# Editing an antibody Fv against a ribonuclease P protein

The target was the protein component of ribonuclease P, the tRNA-processing enzyme, from a Legionellales bacterium. The site comprised a largely nonpolar helical face and neighboring strands and loops bearing several basic side chains.

Target sequence: MTASYLREGFRFYNRLQRPTEFAAVFASNNKSSDEVFLFLARKNGTDIARLGVTVPKRHITKAVDRNRAKRIIRESFRLQKKKLKGMDVVVLVKKEINKNKSKYADALNRHWEKVTE

Starting Fv: VH: DVQLQESGPSLVKPSQTLSLTCSVTGDSDEYRPRSWIRKFPGNRLEYMGFVLTPEITSYNPSLKSRISITRDTSKNQYYLDLNSVTTEDTATYYCANGNLEYWGQGTLVTVSA VL: DIVLTQSPATLSVTPGNSVSLSCRASQSVLENLHWYQQKSHESPRLLIKYASQLVSGIPSRFSGSGSGTDFTLSINSVETEDFGMYFCQQSFGPPFTFGGGTKLEIK

Numbering ran sequentially along each chain. The target's helix presented T20, F22, A23, A24, F26 and A27, its strands included K31, L38, R42, K43, T54 and L92, and its loops included N29, P56, R58, H59 and K94. All structures, and all verdicts on whether binding rose, fell or held steady, came from computation rather than measurement. Each variant was built on and compared with the working design, the best found up to that point.

## 1. CDR-H2 and CDR-L3

Heavy-chain F50Y and T53N with light-chain F92H gave a large predicted loss. Originally, heavy-chain F50 lay against target A23 and F26, while light-chain F92 met target R42 and N44. Both nonpolar rings became more polar, but the variant could not be placed reliably, leaving the cause unresolved.

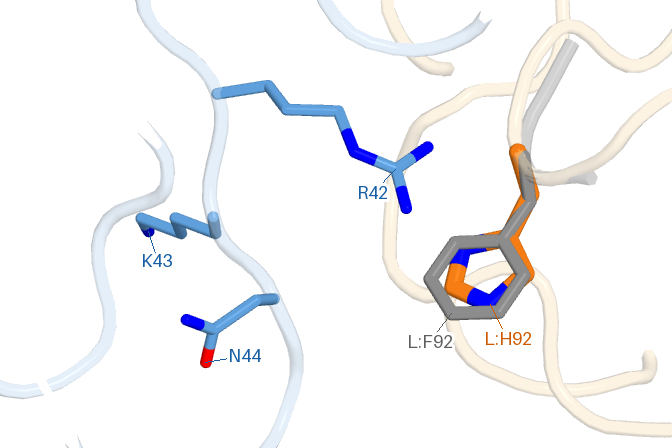
Light-chain F92H beside target R42, K43 and N44, with the old side chain gray, the new one orange and target residues blue. The close-ups each come from a single predicted structure, whose polar contacts are dashed; the discussion ignores those that don't recur across predictions.

## 2. CDR-H1 and CDR-L3

With heavy-chain Y31L and light-chain F92G and F96I, computed binding went down sharply. Heavy-chain Y31 had contacted target L38, L92 and K94 and hydrogen-bonded to H59; light-chain F96 had covered target A24 and A27. Removing three aromatic rings plausibly cost too much packing, although no dependable pose emerged to confirm this.

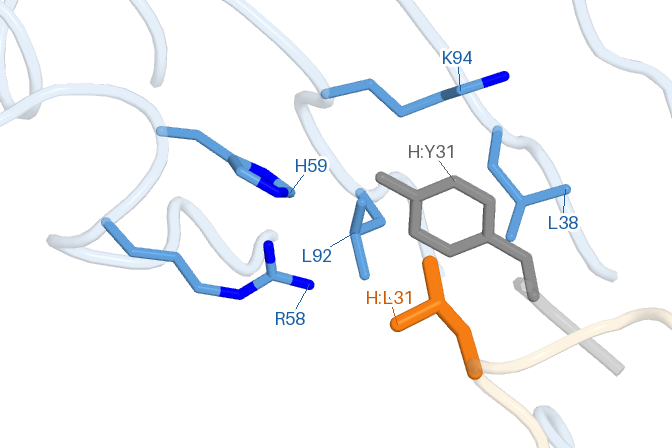
Heavy-chain Y31L near target L38, H59, L92 and K94.

## 3. CDR-H1 and CDR-H2

Heavy-chain Y31S and I56Q were strongly disfavored by the calculation. Serine offered little of tyrosine's reach, and glutamine put a flexible amide where isoleucine had rested on target F26 and T54. Either could have mattered, but the new binding geometry was uncertain.

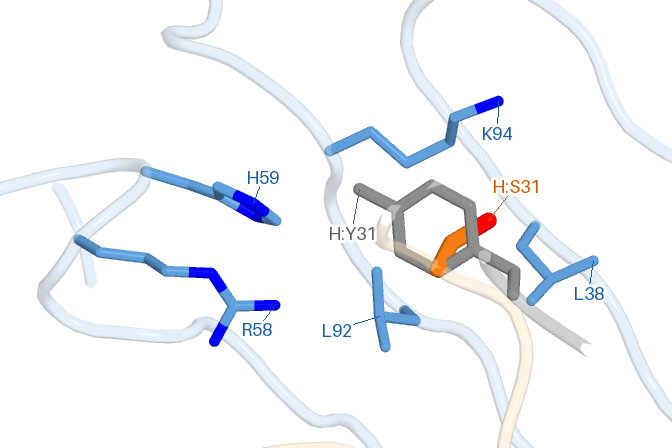
Heavy-chain Y31S with target L38, H59, L92 and K94.

## 4. CDR-H2 and CDR-L1

The variant carrying heavy-chain F50L and L52Y and light-chain L30S was predicted to bind more weakly. Heavy-chain Y52 extended beyond target F26 to L38, L40 and L92. However, heavy-chain L50 gave up the packing on target A23 and F26, and light-chain S30 left target K43 and only grazed G45. These losses apparently outweighed the added contacts.

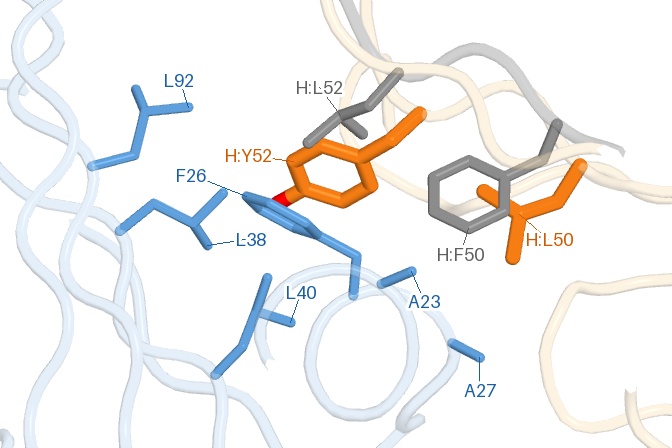
Heavy-chain L52Y and F50L among target A23, F26, L38, L40 and L92.

## 5. CDR-H2, CDR-L1 and CDR-L2

Heavy-chain E55D with light-chain L30R and Y50F produced a predicted loss. Light-chain F50 still touched target N29 but lacked the hydroxyl to hydrogen-bond with it. Light-chain R30 lost leucine's packing on target K43 and G45, perhaps because its positive charge suited this basic edge poorly. Heavy-chain D55 made no consistent contact.

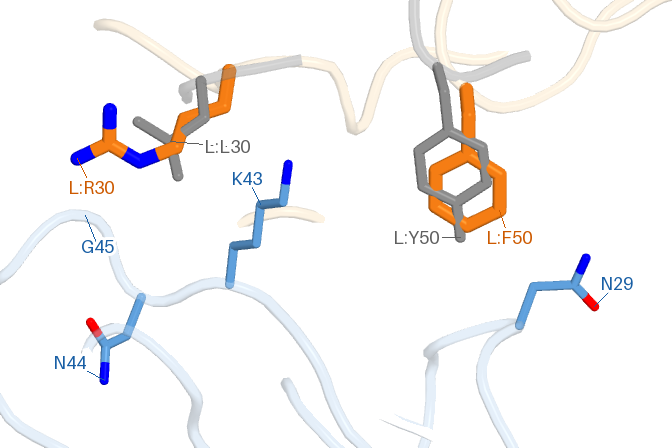
Light-chain L30R and Y50F with target N29, K43, N44 and G45.

## 6. CDR-H2

With heavy-chain T53I and I56H, computed binding went up. Threonine had only brushed target R58, whereas isoleucine settled against the nonpolar ring of target P56. Heavy-chain H56 retained the contacts with target F26 and T54, reached F22 and hydrogen-bonded to T54. A ring with polar nitrogens appeared well suited to this mixed patch, although neither edit was tested alone. Both entered the working design.

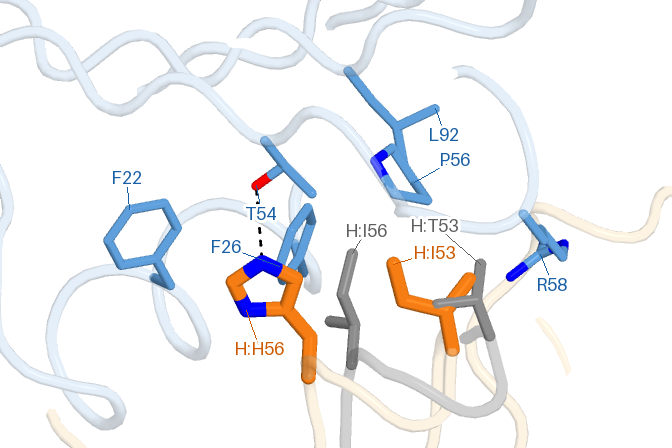
Heavy-chain I56H and T53I near target F22, F26, T54 and P56.

## 7. CDR-H2 and CDR-H3

Heavy-chain I53P and N99D brought a large predicted loss. The new proline lost isoleucine's contact with target P56, although neighboring heavy-chain P54 picked up target P56 and R58. Heavy-chain position 99 remained peripheral. The contacts did not explain so large a drop; backbone restriction or the new charge may have contributed.

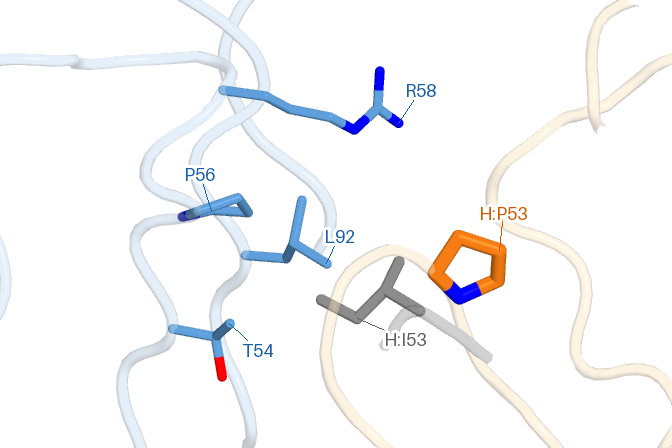
Heavy-chain I53P beside target T54, P56, R58 and L92.

## 8. CDR-H2 and CDR-L3

Combining heavy-chain F50G and S58K with light-chain P94D sent computed binding steeply down. Glycine removed the ring covering target A23 and F26, and heavy-chain H56 lost its hold on target T54. Light-chain D94 kept target T20 but lost A24. New contacts, including heavy-chain K58 against target A23, seemed a poor substitute on this nonpolar helix.

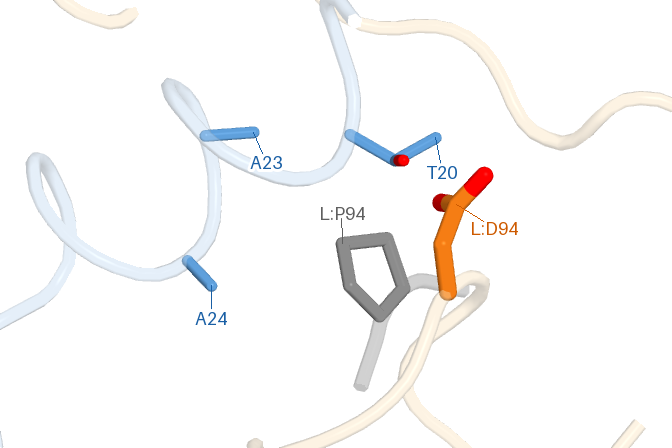
Light-chain P94D near target T20, A23 and A24.

## 9. CDR-H1 and CDR-L3

With heavy-chain Y31L and light-chain F92E, the Fv was predicted to bind much more weakly. Leucine retained target L38 and K94 but lost L92 and the hydrogen bond to H59. Glutamate formed a salt bridge with target R42 in place of the earlier packing and backbone hydrogen bond. Charge pairing, here and between heavy-chain E55 and target R58, apparently did not compensate.

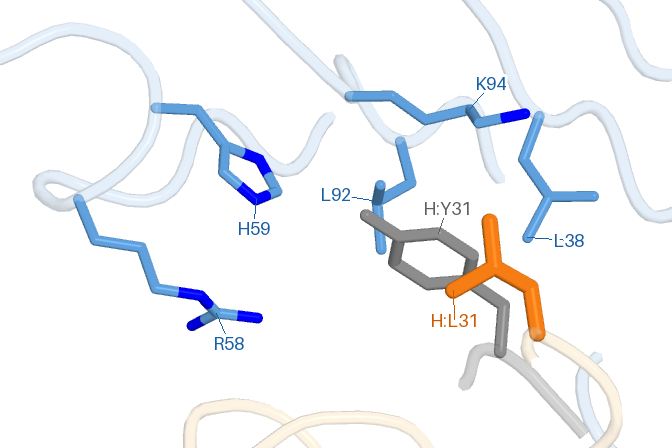
Heavy-chain Y31L among target L38, R58, H59, L92 and K94.

## 10. CDR-H1, CDR-H2 and CDR-L3

Heavy-chain Y31E and F50I with light-chain S91N were favored by the calculation. Where serine had scarcely reached the target, light-chain N91 lay against target A27 and hydrogen-bonded to its backbone. Heavy-chain I50 preserved the contacts with target A23 and F26, while heavy-chain E31 kept target L38 and K94 but lost L92 and H59.

Elsewhere, heavy-chain I53 gained target L92, and heavy-chain E55 formed a salt bridge with target R58. Both features had also appeared in variant 9, making the asparagine a plausible, though unisolated, source of the gain. All three edits were carried forward.

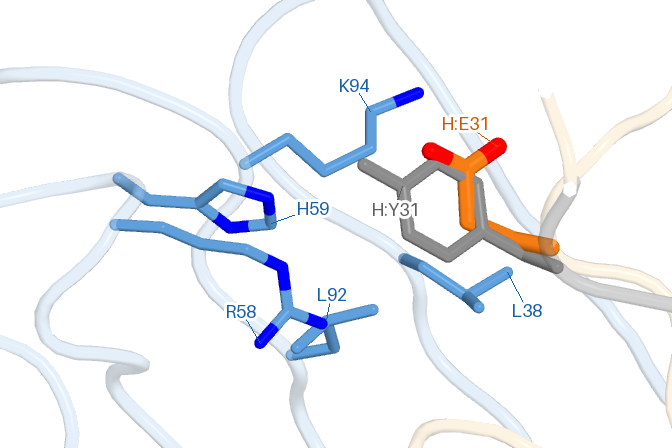
Heavy-chain Y31E beside target L38, H59, L92 and K94.

## 11. CDR-L1 and CDR-L3

After light-chain L30G, F92Y and P94D, computed binding went down. Glycine lost the contact with target G45, and tyrosine kept the backbone hydrogen bond to target R42 without the packing on R42 and N44. Aspartate met target T20 and A23 rather than T20 and A24. Light-chain N91 also lost its hydrogen bond, suggesting a less well seated loop.

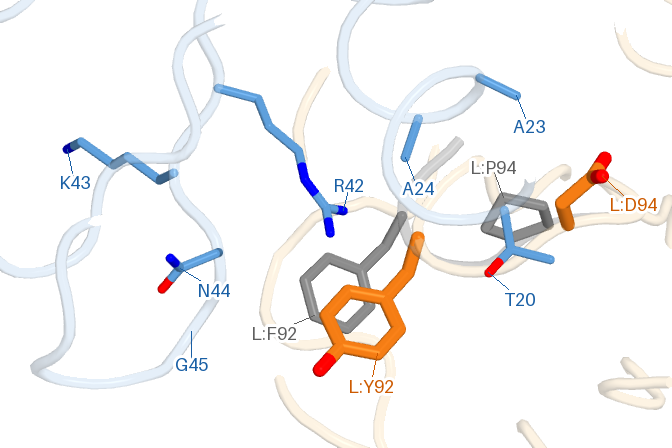
Light-chain F92Y and P94D with target T20, A23, A24, R42 and N44.

## 12. CDR-H1, CDR-H2 and CDR-L2

Heavy-chain P33W and P54S with light-chain Y50N led to a large predicted loss. Tryptophan touched target F26 as proline had, but the Fv shifted, possibly to accommodate its bulk. Heavy-chain L52 left target F26, heavy-chain E55 lost its salt bridge, and light-chain N50 only skimmed target N29. New bonds from heavy-chain D29 to target R58 and H59 did not rescue the variant.

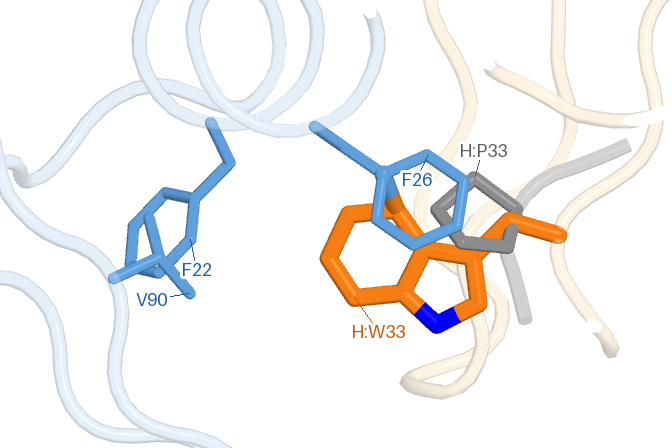
Heavy-chain P33W near target F22, F26 and V90, with the old binder superimposed on the new pose.

## 13. CDR-H1 and CDR-H2

The variant with heavy-chain E31Y, P33R and I50F was predicted to bind more tightly. The restored tyrosine regained target L92 and H59, including the hydrogen bond, and phenylalanine covered target A23 and F26 as isoleucine had. Arginine contacted target A27 instead of F26 and formed no salt bridge with the target, so any benefit from it more likely involved shape than charge. The individual contributions were not separated, and this became the working design.

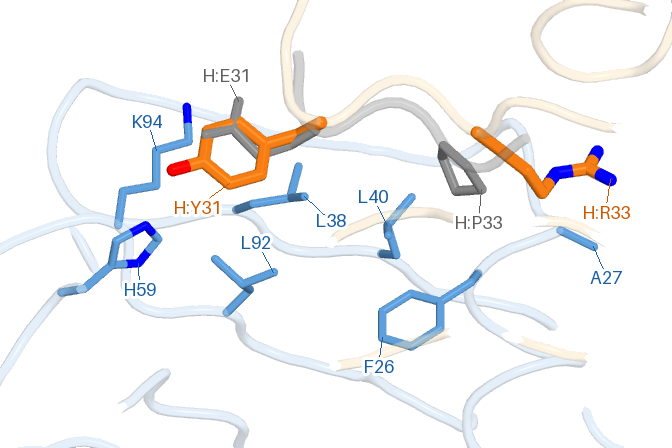
Heavy-chain E31Y and P33R among target F26, A27, L38, H59 and L92.

## 14. CDR-H1 and CDR-H2

Heavy-chain Y31F, R33P and E55I were heavily disfavored by the calculation. Phenylalanine kept tyrosine's packing partners but could not hydrogen-bond to target H59. Isoleucine lost glutamate's salt bridge to target R58 and its packing on P56 and R58, while proline returned from target A27 to F26. The missing polar interactions were a plausible cause, as was removal of the arginine.

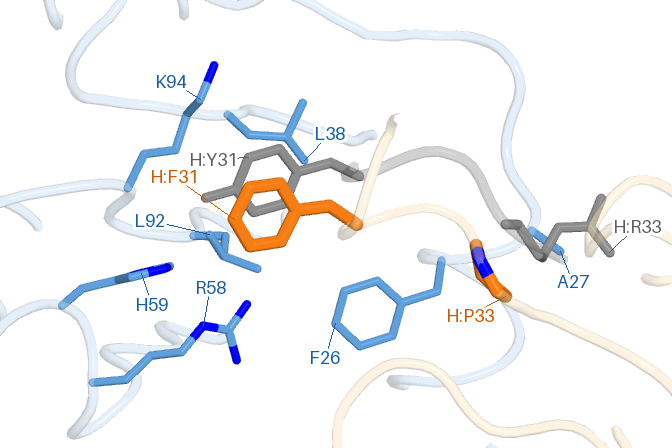
Heavy-chain Y31F and R33P with target F26, A27, R58 and H59.

## 15. CDR-H1 and CDR-L2

For heavy-chain R33S with light-chain Y50P, computed binding went far down. Light-chain Y50 had lain against target N29 and hydrogen-bonded to both its side chain and backbone; proline made no lasting contact. Serine lost the packing on target A27. A new salt bridge between light-chain E31 and target K43 was evidently insufficient.

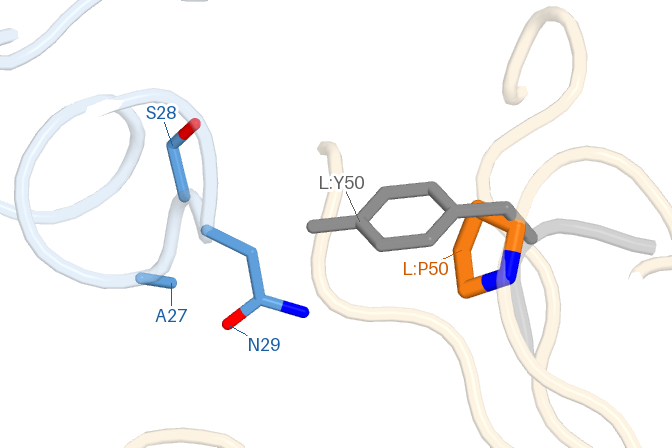
Light-chain Y50P beside target A27, S28 and N29.

## 16. CDR-H2 and CDR-L3

Heavy-chain L52F with light-chain F92I left computed binding essentially unchanged. Phenylalanine added target L38 and L40 to the existing F26 contact, and isoleucine preserved both the packing and the backbone hydrogen bond at target R42. Light-chain L30 lost target K43. The nonpolar exchanges were either individually tolerated or offset each other, and neither was retained.

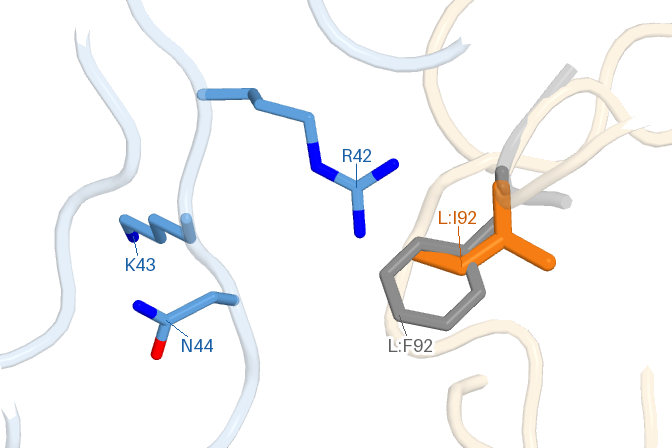
Light-chain F92I near target R42, K43 and N44.

## 17. CDR-L3

Light-chain F92W and F96Y resulted in a large predicted loss. Tryptophan spread from target R42 to K43 and N44, and tyrosine still met target A27. Elsewhere, light-chain N91 stopped packing against target A27, light-chain Y50 lost a hydrogen bond to target N29, and heavy-chain Y31 left target L38. The larger side chains may have disturbed the wider fit.

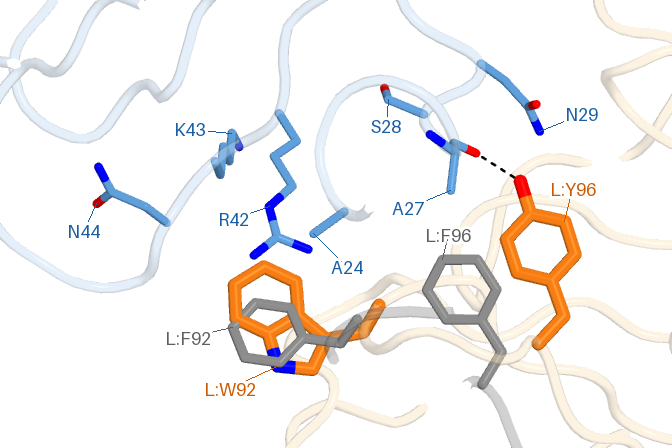
Light-chain F92W and F96Y with target A27, N29, R42, K43 and N44.

## Final design

Variant 13 was the best overall. It had a confidently modelled interface and was predicted to bind far more tightly than the starting Fv. Its net edits were heavy-chain P33R, T53I and I56H and light-chain S91N.

Final Fv: VH: DVQLQESGPSLVKPSQTLSLTCSVTGDSDEYRRRSWIRKFPGNRLEYMGFVLIPEHTSYNPSLKSRISITRDTSKNQYYLDLNSVTTEDTATYYCANGNLEYWGQGTLVTVSA VL: DIVLTQSPATLSVTPGNSVSLSCRASQSVLENLHWYQQKSHESPRLLIKYASQLVSGIPSRFSGSGSGTDFTLSINSVETEDFGMYFCQQNFGPPFTFGGGTKLEIK

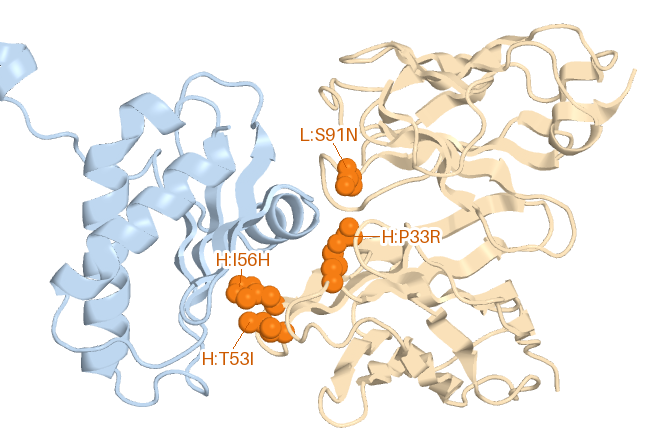
The final complex, with the target pale blue, the binder pale orange and side chains differing from the start as orange spheres.

## What the predictions favored

Because edits always came in groups, these preferences were inferred. Over the target's helix, the predictions favored nonpolar cover: phenylalanine or isoleucine at heavy-chain 50, leucine or phenylalanine at heavy-chain 52, and light-chain P94 and F96, with heavy-chain R33 also resting on target A27. Nonpolar side chains likewise suited the flanks, with heavy-chain I53 at target L92, light-chain L30 at target G45, and phenylalanine or isoleucine at light-chain 92 against target R42.

Around that core, they favored side chains that both packed and made polar bonds. Heavy-chain Y31, E55 and H56 paired with target H59, R58 and T54, respectively, and light-chain Y50 and N91 with target N29 and the A27 backbone.

The predictions argued against stripping away the helix's cover, placing aspartate at light-chain 94, replacing light-chain L30 or Y50, or introducing tryptophan at heavy-chain 33 or light-chain 92. Extra contacts and salt bridges were no guarantee of a predicted gain; the favored variants added hydrogen bonds while keeping target A23 and F26 covered.